# Editing a minibinder against a YokE-like PH domain

This site on a YokE-like PH domain-containing protein from Paracholeplasma poses a mixed chemical problem. Its loops present greasy side chains among polar groups, while a nearby strand carries acidic side chains and backbone groups available for hydrogen bonding. A binder has to cover the former without stranding the latter away from water.

Target sequence: MKVNELIDQIKQTSDYSGNKPTYIGILPNDGGIINTFPQAILTFDETTFNVYLFDGLIRLKYAGENYRFSFSDLREIELGKYNFKERYIKLVFSDTRFIAFNYRLKVKDFDVQKENIEAFIDKLEQISTSSN

The starting minibinder, 75 residues long: MTKEERALKTIELTLKSMEKKTAEAIEIIKANPGDEKLAKEVLKALGKSLPRYLEHMIQVLLDLAFGRKKPKIDN

None of these binders has been made or tested, so all structures and outcomes are computed. Each variant is compared with the parent sequence, the best design up to that point. Target residues are labelled as such, and all others belong to the binder.

## Isoleucine in place of Leu13, glutamine in place of Glu24, arginine in place of Glu55

In the first helix, Leu13 rests on target Asn35 and Glu24 lies near the like-charged target Asp55. Glu55, in the second helix, grazes target Tyr82 and Asn83. Together, these edits leave predicted affinity about the same. The variant has no reliable pose, so any relief of charge repulsion remains unconfirmed.

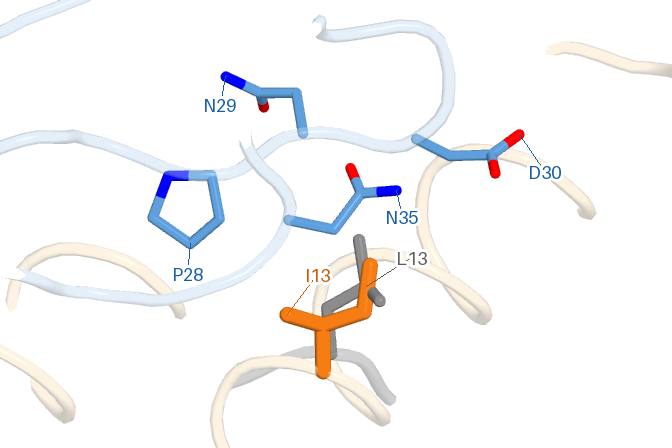
Isoleucine in place of Leu13 near target Pro28, Asn29, Asp30 and Asn35, with the old side chain gray, the new one orange and target residues blue. In every panel, a dashed line is a polar contact in that particular model; the text goes by what most predictions agree on, which may be fewer bonds.

## Aspartate in place of His56

His56, in the second helix, lies against target Leu27 and Phe37 and hydrogen-bonds to target Tyr82 and the backbone of target Pro28. With aspartate, the target is predicted to be held more weakly. The pose is uncertain, but a short, negative side chain seems ill suited to these greasy neighbours.

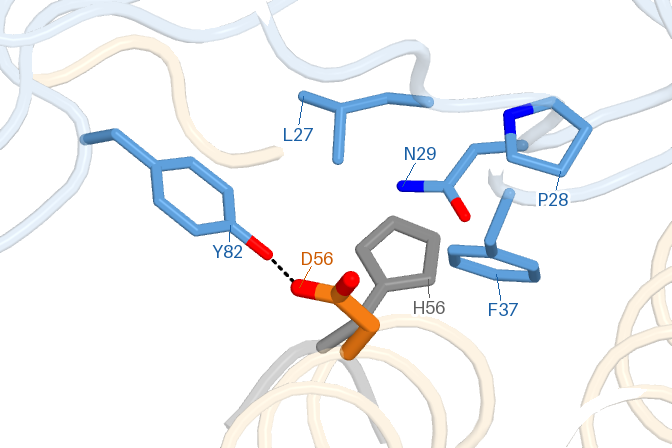
Aspartate in place of His56, with target Leu27, Pro28, Phe37 and Tyr82.

## Valine in place of Ala45

Ala45, also in the second helix, meets target Leu57 and Ile58. The calculation suggests essentially unchanged binding with valine. Without a dependable pose, there is no telling whether the extra methyl groups find room.

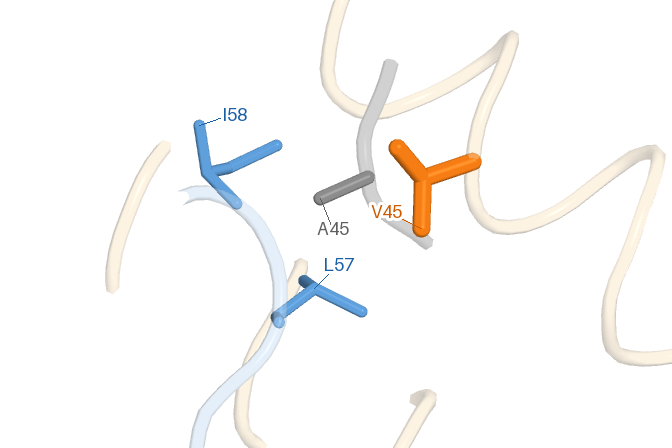
Valine in place of Ala45, beside target Leu57 and Ile58.

## Alanine in place of Val42, tyrosine in place of Lys70, lysine in place of Pro71

Val42 packs against target Ile58. Near the binder's tail, Lys70 brushes target Glu78, and Pro71 only skims target Glu78, Leu79, Gly80 and Tyr88. Predicted binding improves, and this variant becomes the parent sequence.

Tyr70 lies across those same four target residues, while Ala42 keeps only light contact. Lys71 pairs backbone to backbone with target Leu79 and forms a salt bridge with target Glu125. Ile73, previously paired with target Leu79, now pairs with target Ile77. Proline has no backbone NH to donate, so its removal may permit this new strand alignment, although the edits are not tried separately.

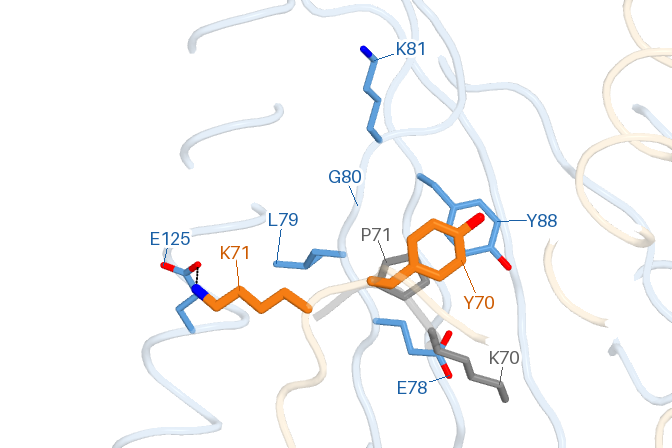
Tyrosine in place of Lys70 and lysine in place of Pro71 near target Glu78, Leu79, Tyr88 and Glu125, with the old binder laid onto the new pose.

## Aspartate in place of Ile28, tryptophan in place of Tyr53

Ile28, in the first helix, lightly touches target Leu57 and Ile58, and Tyr53, in the second, leans on target Phe37. The variant is predicted to bind less strongly. It cannot be placed with confidence, and either the charge near greasy residues or the larger ring could be responsible.

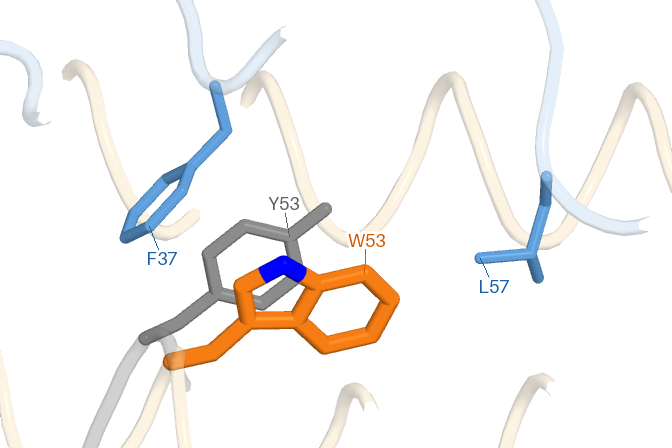
Tryptophan in place of Tyr53, with target Phe37 and Leu57.

## Valine in place of Ser49, glutamine in place of Arg68, histidine in place of Asp74

Ser49 grazes target Leu57, and Arg68, in a loop, has no lasting partner. Asp74 sits near the like-charged target Glu76 and makes a backbone hydrogen bond to target Ser128. The modelled interaction is largely undisturbed by these edits.

His74 packs on target Glu76 and keeps the hydrogen bond, while Val49 and Gln68 remain marginal. The charge repulsion may have cost little in the first place.

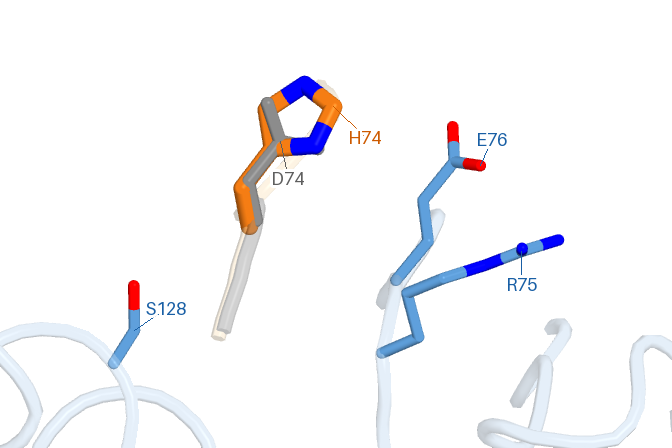
Histidine in place of Asp74, with target Arg75, Glu76 and Ser128.

## Methionine in place of Tyr70, glycine in place of Lys71

Tyr70 covers target Glu78, Leu79, Gly80 and Tyr88, and Lys71 binds target Leu79 and Glu125. These edits decrease predicted affinity.

Met70 finds no steady partner, Gly71 loses both the backbone pairing and the salt bridge, and Asp74 lets go of target Ser128. Losing the ring and adding glycine's flexibility may together loosen the whole tail.

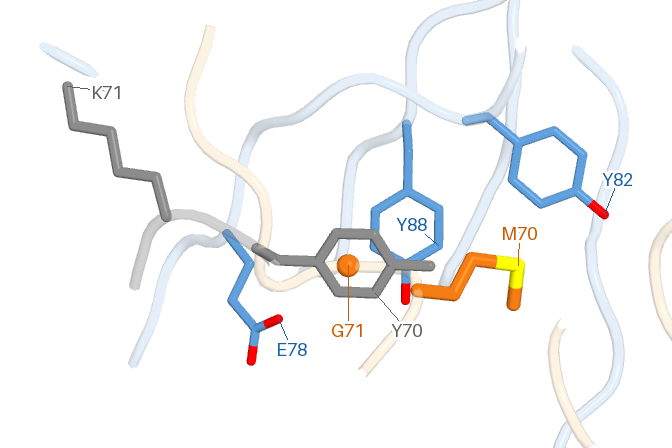
Methionine in place of Tyr70 and glycine in place of Lys71 near target Glu78, Tyr82 and Tyr88, with the old binder laid onto the new pose.

## Phenylalanine in place of Leu46, arginine in place of His56

Leu46 just reaches target Leu57. His56 contacts target Leu27, Pro28, Phe37 and Tyr82. With both edits, the target is expected to be held about as tightly.

Phe46 stays peripheral. Arg56 keeps the packing on target Leu27 and Phe37 and the bond to the target Pro28 backbone, trading target Tyr82 for target Asn29. Unlike aspartate, arginine can both pack and donate hydrogen bonds, which may explain the tolerance.

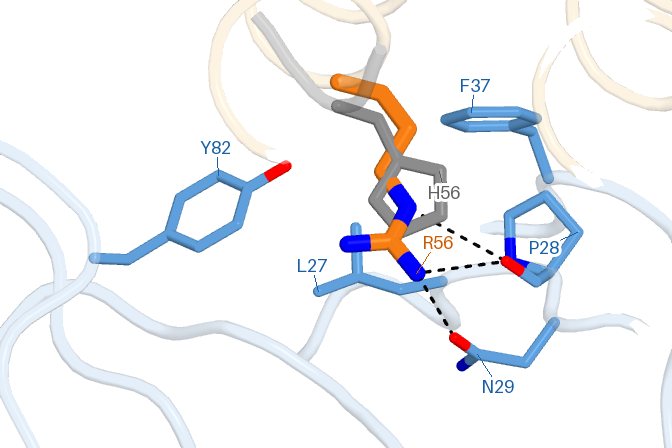
Arginine in place of His56, with target Leu27, Pro28, Asn29, Phe37 and Tyr82.

## Arginine in place of Leu13

Leu13 rests on target Asn35. The calculation points to poorer binding with arginine. Arg13 forms a salt bridge with target Asp30 but leaves target Asn35, and the ion pair apparently does not repay the lost fit.

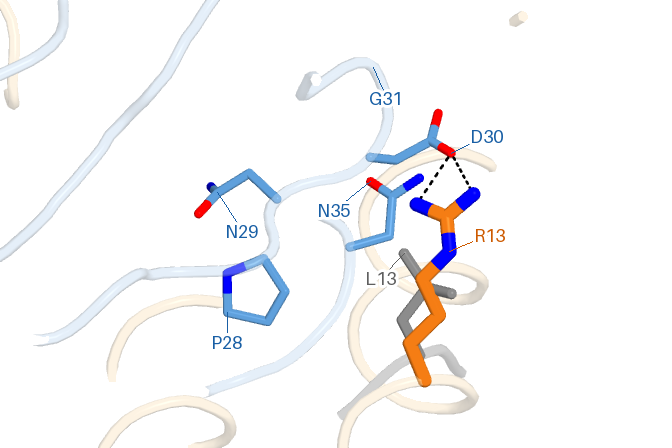
Arginine in place of Leu13, with target Pro28, Asn29, Asp30 and Asn35.

## Asparagine in place of Tyr53, tryptophan in place of Glu55, glutamate in place of Ile73

Tyr53 packs on target Phe37, and Glu55 on target Tyr82. Ile73 pairs with the backbone of target Ile77 and lies against both it and target Ser128. Against the parent sequence, predicted binding is far worse.

No trustworthy pose emerges. Two nonpolar contact surfaces give way to polar groups, a plausible cost, but no single edit can be blamed.

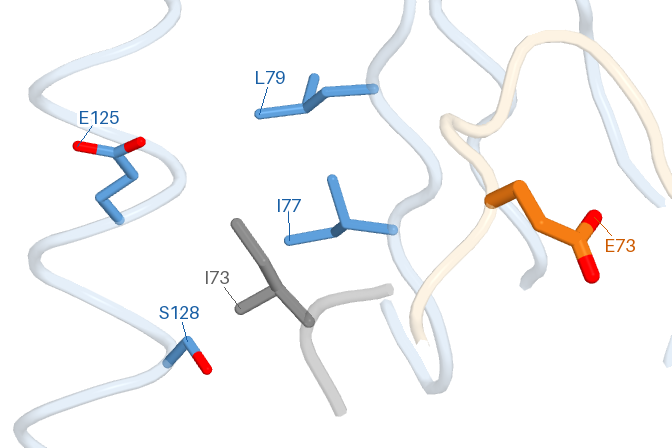
Glutamate in place of Ile73 near target Ile77, Leu79, Glu125 and Ser128, with the variant laid onto the earlier design's pose.

## Valine in place of Thr14, arginine in place of Lys72

Thr14, in the first helix, touches target Phe37. Lys72, in the strand, forms a salt bridge with target Glu76 and packs on target Glu78. This variant is predicted to bind far more strongly and becomes the parent sequence.

Val14 still meets target Phe37, Arg72 both packs and pairs charges with target Glu76, and Leu13 gains target Pro28 and Asn29. A methyl group may suit the aromatic ring better than a hydroxyl, and arginine can grip a carboxylate with two hydrogen bonds. Still, these modest contact changes do not fully explain so large a gain.

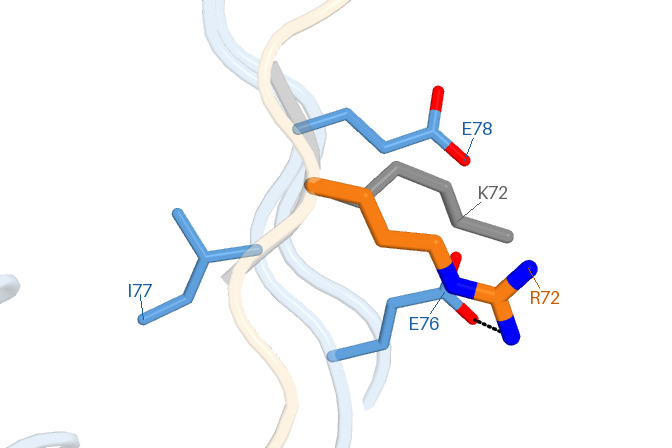
Arginine in place of Lys72, with target Glu76, Ile77 and Glu78.

## Isoleucine in place of Leu13, asparagine in place of Gln59, lysine in place of Tyr70

Leu13 now touches target Pro28, Asn29 and Asn35. Gln59, in the second helix, packs on target Tyr82 and hydrogen-bonds to its backbone, while Tyr70 spans target Glu78, Leu79, Gly80 and Tyr88. These edits undermine the modelled interaction.

Ile13 loses target Asn29, the shorter Asn59 loses its hydrogen bond, and Lys70 retains only target Glu78, albeit with a salt bridge. His56 also releases target Tyr82. Any of these losses could contribute.

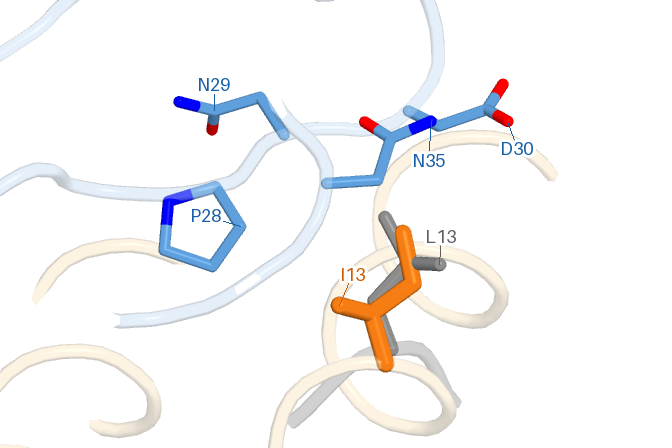
Isoleucine in place of Leu13, with target Pro28, Asn29, Asp30 and Asn35.

## Arginine in place of Gln59

Gln59 engages target Tyr82 through packing and a hydrogen bond to its backbone. The edit lowers predicted affinity. Arg59 keeps both interactions, so the contacts do not account for the decline.

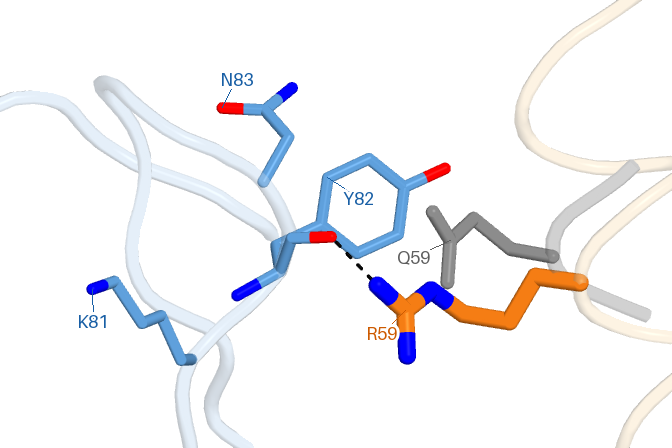
Arginine in place of Gln59, with target Lys81, Tyr82 and Asn83.

## Tyrosine in place of Leu13

Leu13 fits against target Pro28, Asn29 and Asn35. With tyrosine, the target is expected to be held more weakly. Tyr13 gives up target Pro28 and reaches target Asp30, suggesting that the ring is too long for leucine's niche.

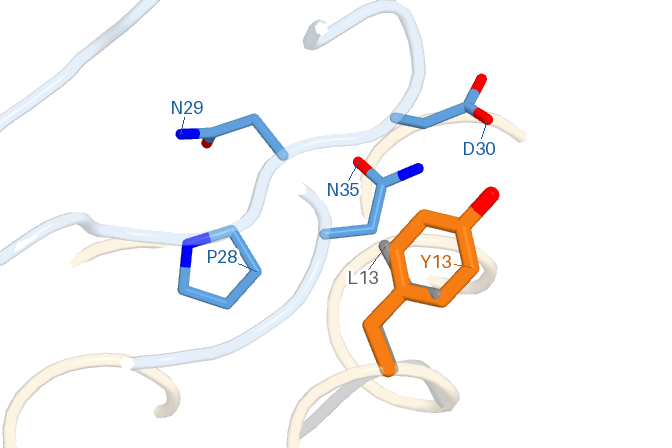
Tyrosine in place of Leu13, with target Pro28, Asn29, Asp30 and Asn35.

## Phenylalanine in place of Leu13

The parent's Leu13 again contacts target Pro28, Asn29 and Asn35. The calculation suggests poorer binding with phenylalanine. Phe13 keeps all these neighbours and adds target Asp30, so lost contact is not the cause. Like arginine and tyrosine, it may simply be too large.

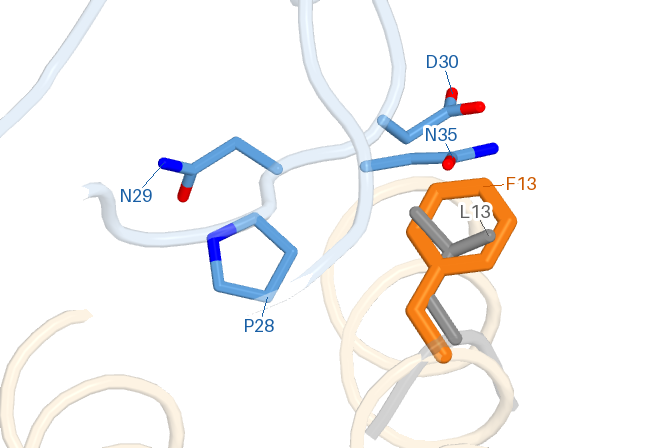
Phenylalanine in place of Leu13, with target Pro28, Asn29, Asp30 and Asn35.

## Leucine in place of Ser17

Ser17, in the first helix, touches target Phe37. Predicted binding improves with leucine, and the edit is carried forward.

Leu17 packs on target Pro28 and Thr36. Lys21 gains packing on target Leu57 and Glu41 on target Ile58, while Val14 leaves target Phe37 and Leu13 leaves target Asn29. The larger nonpolar side chain probably fills space that serine leaves open, reseating the helix a little.

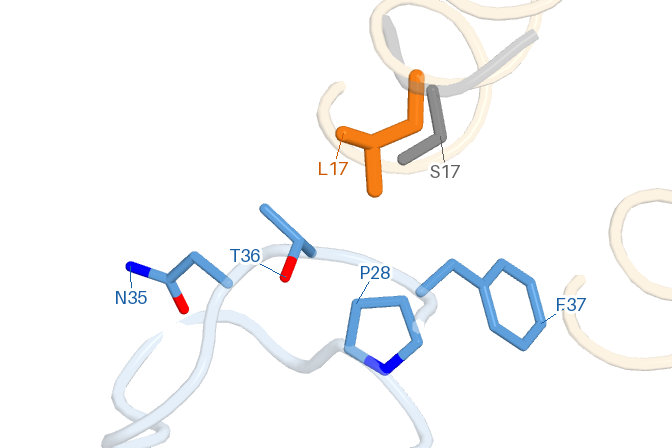
Leucine in place of Ser17, with target Pro28, Asn35, Thr36 and Phe37.

## The resulting design

The best design overall carries Val14, Leu17, Ala42, Tyr70, Lys71 and Arg72. It is predicted to bind far better than the starting design, with a confidently modelled interface.

Final sequence: MTKEERALKTIELVLKLMEKKTAEAIEIIKANPGDEKLAKEALKALGKSLPRYLEHMIQVLLDLAFGRKYKRIDN

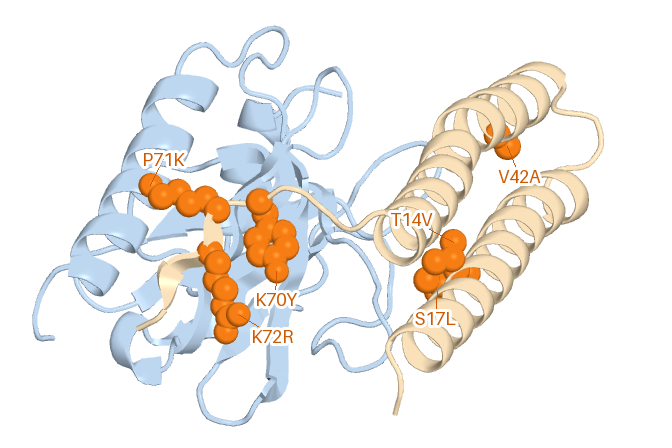
The final complex, with the target pale blue, the binder pale orange and side chains that differ from the start as orange spheres.

## What this target wants from a binder

Along the loops from target Leu27 to Phe37, the predictions favor medium-sized aliphatic side chains: Leu13, Leu17 and possibly Val14. They also favor keeping Tyr53 against target Phe37, a residue that packs and donates hydrogen bonds at position 56, and Gln59 beside target Tyr82.

Along the target's acidic strand, they favor a tail that pairs backbone to backbone, with aromatic Tyr70, basic Lys71 and Arg72 facing target Glu125 and Glu76, and nonpolar Ile73. These tail preferences all rest on combined edits.

The predictions disfavor large side chains at position 13, aspartate at 56 and arginine at 59, and less certainly proline or glycine at 71. An added salt bridge or contact is not enough to improve predicted binding when the side chain fits its surroundings less well.